The target is tRNA 2-thiouridine synthesizing protein C from Pseudoteredinibacter: MSQPSPKNIALICHHSPYGSAKARELIDVALAAAAFDQNVSLIFMGAGVLQLKDGQDPSSIEQKNLGKLLSMLELYDIENIFALDSAIEQFGMKDGSLSAAAKVVDAQNIANWLQEQDICVSL

The starting binder is a nanobody (VHH): EVQLVESGGGLVQPGGSLRLSCAASGRTDSIFLMGWFRQAPGKGRELVASISGSGDITYYPDSVEGRFTISRDNAKRMVYLQMNSLRAEDTAVYYCAALDIPGPGELDVYWGQGTQVTVSS

Modelled complex:
Amino acid sequence: MSQPSPKNIALICHHSPYGSAKARELIDVALAAAAFDQNVSLIFMGAGVLQLKDGQDPSSIEQKNLGKLLSMLELYDIENIFALDSAIEQFGMKDGSLSAAAKVVDAQNIANWLQEQDICVSL
Amino acid sequence: EVQLVESGGGLVQPGGSLRLSCAASGRTDSIFLMGWFRQAPGKGRELVASISGSGDITYYPDSVEGRFTISRDNAKRMVYLQMNSLRAEDTAVYYCAALDIPGPGELDVYWGQGTQVTVSS
């Protein structure tokens, strides 16, 4: 079975989950690209890391949004999920509130990863 | 912007055939892939066929391989899905989708409204 060579696509997620639709719009694009069998990675930085915050209250909007995100990423086999270490510190998430699905990386790791991608997208 | 409009869905008996059509309009010259997805109630969208912008390369998952054929007519800006030997498990809403790569740092995905395919005796 043959198919077109997949593109390596990195989505740079820097928008907060609060106050705008842009965070969700980028995730939807990532899911669609992965559904087309492209090699999709997500790189959370800036306020975007808040999308990965593991809430304490299972009924909170925070926990519901995270649960839905993680379910969709798993369904579409998106395994390369990175969070910038300085953003984690900036938003007070070094206390273990960052979802375990994400790998904490430094800026050099992100730069090296992006250099290997065919497409890097930020909204 | 790209707009996609599906047609051709309907009710068919097991073993039957349907041909779905997807009309694309708008700025279509940078579309990297076109595809057909399906979504059964309570399930996620599943790719069932994709075709490159040139039409040279197609892909099918195992569940439909040998039964479904994607094709395109670039002059008419149409993409087709021929579905043969239909089974009850093929019942779903079928969506046309386009993965558009206009330039470096740009990636867009467009979806049609969906067309229902029901396979029932």
């Amino acid at each position: 079975m043959s198919q077109p060579s997949p593109k390596n696509i990195a989505l740079i997620c820097h928008h907060s989950p609060y106050g705008s639709a842009k965070a969700r719009e980028l995730i939807d694009v990532a899911l669609a690209a992965a559904a087309f069998d492209q090699n999709v990675s997500l790189i959370f930085m800036g306020a975007g890391v808040l999308q990965l915050k593991d809430g304490q209250d299972p009924s909170s909007i925070e926990q519901k949004n995270l649960g839905k995100l993680l379910s969709m990423l798993e369904l579409y086999d998106i395994e390369n999920i990175f969070a910038l270490d300085s953003a984690i510190e900036q938003f007070g998430m070094k206390d273990g509130s960052l979802s375990a699905a994400a790998k904490v990386v430094d800026a050099q790791n992100i730069a090296n990863w992006l250099q290997e991608q065919d497409i890097c997208v930020s909204l | 912007e790209v707009q996609l409009v599906e047609s051709g869905g309907g009710l068919v008996q097991p073993g039957g055939s349907l041909r779905l059509s997807c009309a694309a309009s708008g700025r279509t010259d940078s579309i990297f892939l076109m595809g057909w997805f399906r979504q059964a109630p309570g399930k996620g969208r599943e790719l069932v066929a994709s075709i490159s912008g040139s039409g040279d390369i197609t892909y099918y998952p195992d569940s439909v391989e040998g039964r479904f054929t994607i094709s395109r007519d670039n002059a008419k800006r149409m993409v087709y899905l021929q579905m043969n030997s239909l089974r009850a498990e093929d019942t779903a809403v079928y969506y046309c989708a386009a993965l558009d790569i206009p330039g470096p740092g740009e990636l867009d995905v467009y979806w049609g409204q969906g067309t229902q395919v029901t396979v029932s005796s």

The site combines a largely hydrophobic helical surface of the target (Val29, Ala32, Ala33, Ala35, Phe36) with strand residues such as Ile9, Ile119 and Cys120. Its loops add polar groups at Gln3, Lys7, Asp37 and Gln38. Numbering is sequential along each chain and follows no antibody scheme. All structures and binding effects here come from computation, not measurement.

The first design is Ala98→Leu in CDR3, where the alanine only grazes target Phe36. With this substitution, the modelled complex seems far more loosely bound, and the starting design remains the baseline. No reliable pose emerges, so it is only a guess that leucine is too bulky here.

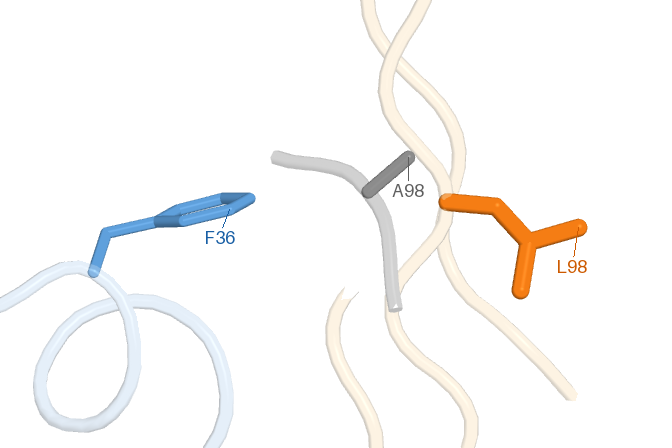
Ala98→Leu is shown with target Phe36, the old side chain in gray, the new one in orange and the target in blue. Only one of the repeated predictions is pictured each time, with dashes for its possible hydrogen bonds; the text goes by what most predictions agree on, which may be fewer bonds.

Tyr59→Arg changes a CDR2 residue that rests against target Gln3 and hydrogen-bonds to Asp37. This design is predicted to outperform the baseline, and it takes over that role. Arg59 forms a salt bridge with Asp37, probably suiting the carboxylate better than a neutral hydroxyl does. Elsewhere, binder Phe32 gains contact with target Pro4, while binder Leu107 loses target Val121.

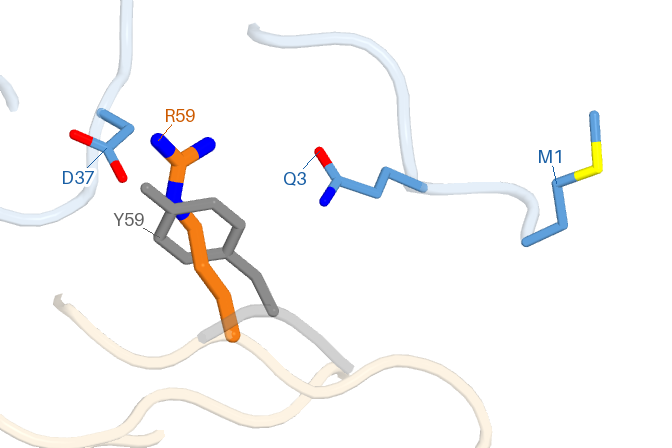
Tyr59→Arg is shown with target Met1, Gln3 and Asp37.

Gly105→Gln adds a side chain where CDR3 brushes target Cys120 and Val121. The computed outcome is positive for binding, so Gln105 joins Arg59 in the baseline. The glutamine is just as loosely engaged, and binder Phe32 loses its packing against target Pro4, so the contacts do not explain the gain.

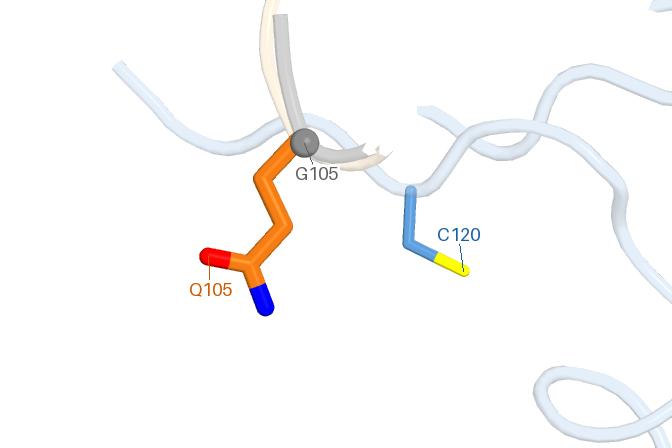
Gly105→Gln is shown with target Cys120.

Leu33→Pro + Arg59→Phe replaces both the CDR1 leucine lying against target Phe36 and the arginine paired with Asp37. Predicted affinity falls sharply, and the pair is dropped. The binder cannot be placed with confidence. Proline may distort CDR1, and phenylalanine cannot form a salt bridge, but their effects cannot be separated.

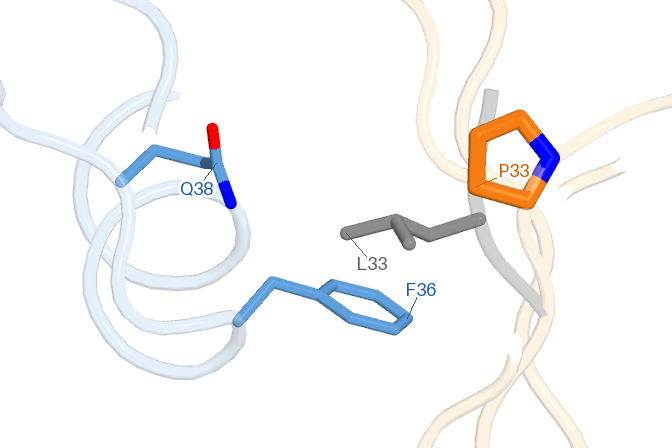
Leu33→Pro is shown with target Phe36 and Gln38, with the variant laid onto the earlier design's pose.

Arg59→Tyr restores the original residue in place of target Asp37's salt-bridge partner. With the reversion, the modelled complex seems more loosely bound, so Arg59 stays. The tyrosine now just leans on target Gln3, which supports the idea that the charge pair matters.

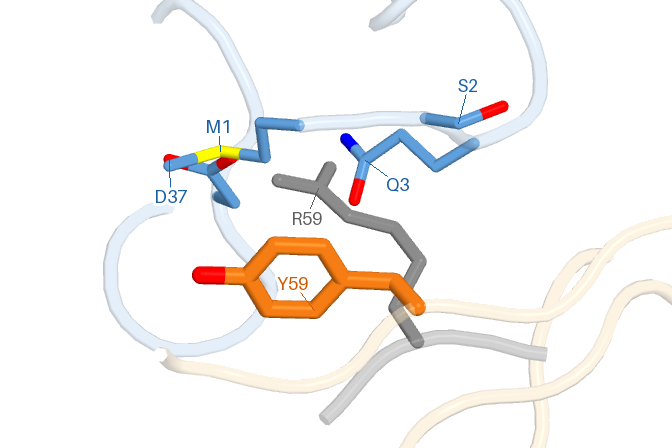
Arg59→Tyr is shown with target Met1, Ser2, Gln3 and Asp37.

Ile57→Val + Arg59→Lys trims a CDR2 side chain that contacts target Gln3 and Pro4, and swaps the cation facing Asp37. This design is predicted to roughly match the baseline and is not adopted. Valine keeps the packing and lysine keeps the salt bridge, suggesting that position 59 needs positive charge more than arginine's particular shape.

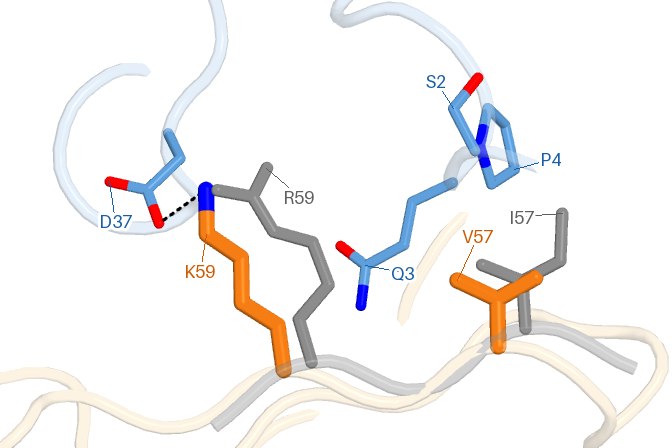
Ile57→Val + Arg59→Lys is shown with target Ser2, Gln3, Pro4 and Asp37.

Phe32→Leu + Leu107→Thr alters a CDR1 ring lying against target Lys7 and a CDR3 leucine resting on target Ile9 and Val29. The computed outcome is strongly negative for binding, and neither is kept. There is no dependable pose to inspect. A small, polar threonine may suit that hydrophobic patch poorly, but losing the ring could also be responsible.

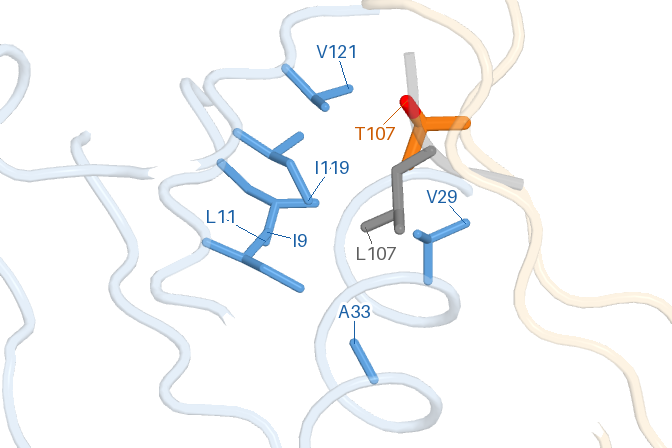
Leu107→Thr is shown with target Ile9, Leu11, Val29, Ala33, Ile119 and Val121, with the variant laid onto the earlier design's pose.

Phe32→Glu puts an acid in place of the ring beside target Lys7. Predicted affinity decreases, and the baseline stands. Despite their opposite charges, Glu32 hardly reaches Lys7 and forms no salt bridge, so the ring's packing appears to be lost with little in return.

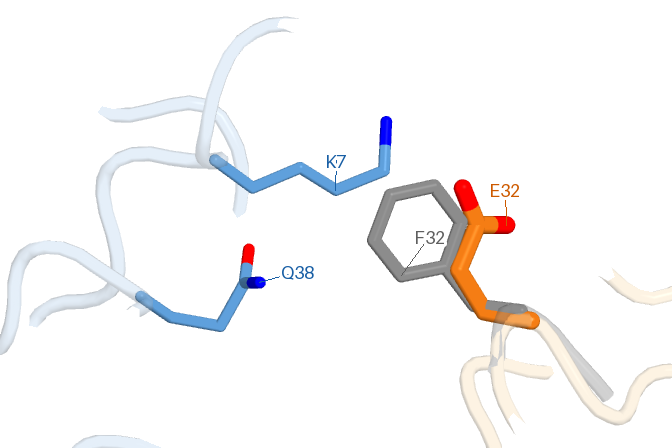
Phe32→Glu is shown with target Lys7 and Gln38.

Phe32→Thr tries a short, branched side chain at the same contact with target Lys7. With threonine, the modelled complex seems far more loosely bound, and the design is set aside. No convincing pose results; threonine may be too short to cover the lysine's aliphatic stem as a ring can.

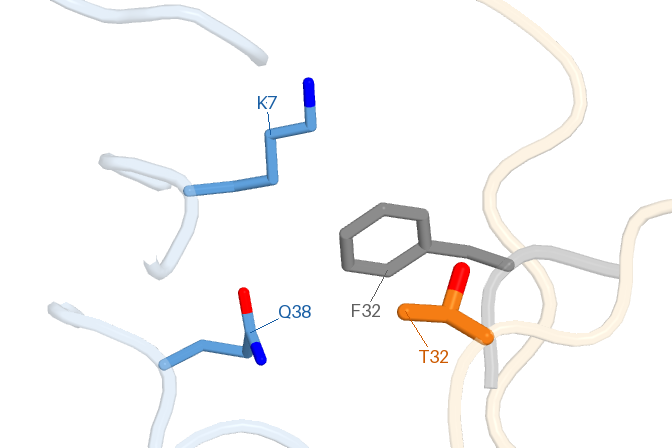
Phe32→Thr is shown with target Lys7 and Gln38.

Gln105→Lys introduces a charge where the glutamine skims target Cys120 and Val121. This design is expected to bind about as well as the baseline, which keeps Gln105. Lysine makes the same marginal contact, so the position seems indifferent between these long, polar side chains.

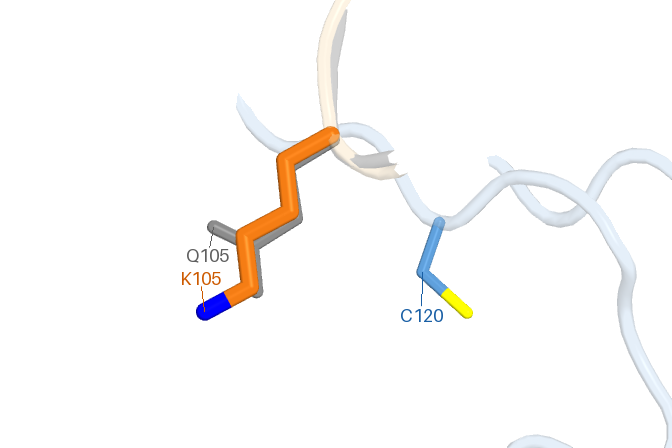
Gln105→Lys is shown with target Cys120.

Ile57→Leu moves the branch point of the side chain lying against target Gln3 and Pro4. The computed outcome is flat for binding, and Ile57 stays. Leucine holds the same partners, and binder Arg59 picks up contact with target Gln3. Together with the valine result, this suggests that various aliphatic shapes will serve.

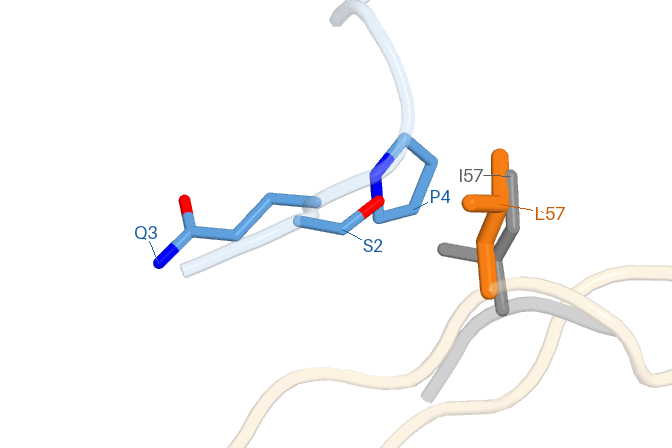
Ile57→Leu is shown with target Ser2, Gln3 and Pro4.

Pro104→His changes a CDR3 residue whose backbone hydrogen-bonds to the backbone of target Cys120. Predicted affinity drops, so proline is retained. Histidine preserves that bond and adds one to the backbone of target Asp118, while binder Arg59 again reaches Gln3. These contacts do not account for the loss; perhaps proline's rigidity helps hold the loop in shape.

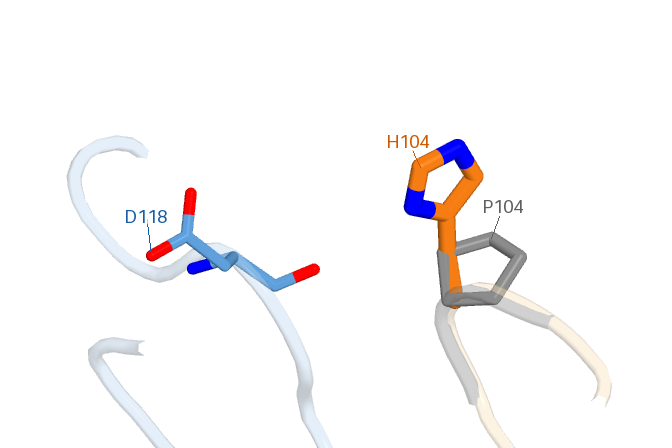
Pro104→His is shown with target Asp118.

Phe32→Gln offers target Lys7 a neutral amide in place of the ring. With glutamine, the modelled complex seems much more loosely bound, and the baseline is unchanged. Gln32 scarcely contacts the lysine. Lost packing is again the likely cost, and glutamate may have softened it through longer-range charge attraction.

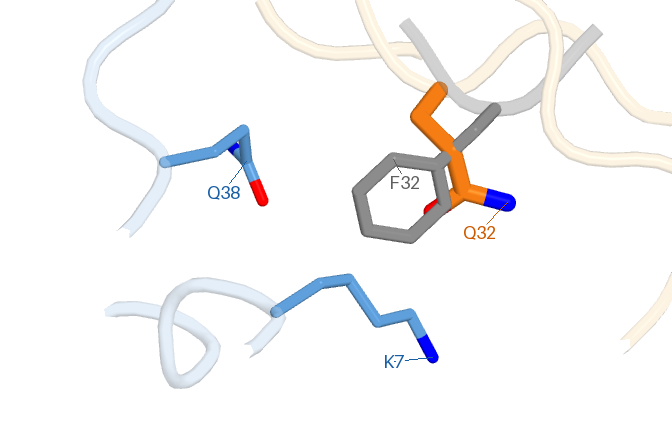
Phe32→Gln is shown with target Lys7 and Gln38.

Phe32→Glu + Leu33→Arg changes neighbouring CDR1 residues that rest on target Lys7 and Phe36, respectively. This design is predicted to outperform the baseline, and both substitutions are carried forward. Arg33 still lies against Phe36 and adds a salt bridge to target Asp37, while Glu32 only brushes Pro4 and Lys7. Binder Ile101 gains packing against target Lys7, and binder Val109 against target Val29. Since Glu32 alone is unfavorable, the improvement points to Arg33, whose long stem can stand in for leucine while its tip reaches the acid. Whether Arg33 would do as well beside Phe32 is untested.

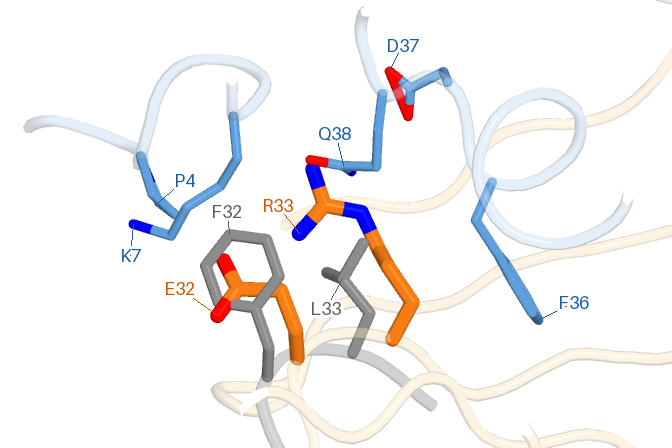
Phe32→Glu + Leu33→Arg is shown with target Pro4, Lys7, Phe36, Asp37 and Gln38.

Asp56→Tyr places a ring where CDR2 makes glancing contact with target Met1. The computed outcome is negative for binding, so Asp56 remains. The tyrosine does settle against Met1, which leaves the loss unexplained, although a chain terminus is often mobile and may offer little reward for packing.

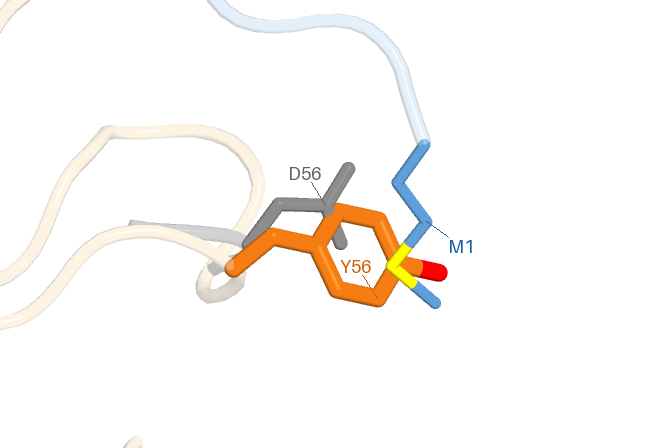
Asp56→Tyr is shown with target Met1.

The best design overall carries Phe32→Glu + Leu33→Arg + Tyr59→Arg + Gly105→Gln. It is predicted to bind far better than the start, with moderate confidence in the modelled interface.

Its sequence is: EVQLVESGGGLVQPGGSLRLSCAASGRTDSIERMGWFRQAPGKGRELVASISGSGDITRYPDSVEGRFTISRDNAKRMVYLQMNSLRAEDTAVYYCAALDIPGPQELDVYWGQGTQVTVSS

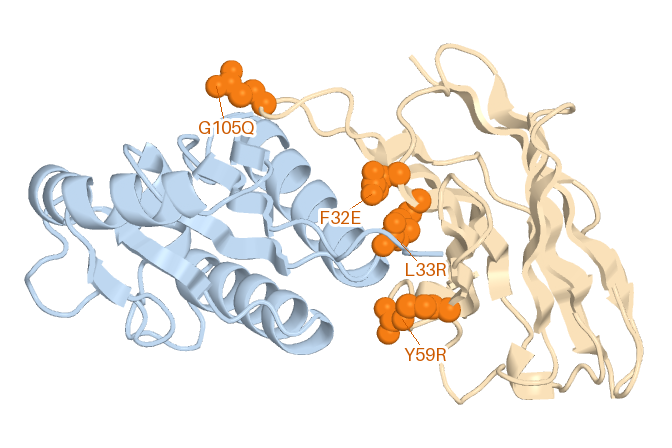
The whole final complex is shown with the target in pale blue, the binder in pale orange and the side chains that differ from the start as orange spheres.

The predictions favor a binder that covers the target's hydrophobic surface and brings positive charge to Asp37. Target Phe36 is surrounded by binder Arg33, Phe37, Leu47, Ser50, Ala97 and Leu99. In CDR3, Ile101, Leu107 and Val109 extend the nonpolar cover over target Ile119, Ile9, Val29 and Ala32, while framework Arg45 makes a backbone hydrogen bond to target Tyr76. Most of these positions are never varied, so their importance is inferred from the model.

Among the binder positions tested, the predictions favor arginine or lysine at 59, arginine at 33, proline at 104, and glutamine or lysine over glycine at 105. Position 57 tolerates different aliphatic side chains. They disfavor leucine at 98, tyrosine at 56, the pairs Pro33 + Phe59 and Leu32 + Thr107, and polar replacements for Phe32 on their own, though glutamate is accepted alongside Arg33. Extra contacts alone do not ensure better predicted binding: the most interpretable gains come from pairing with target Asp37 while keeping Phe36 covered.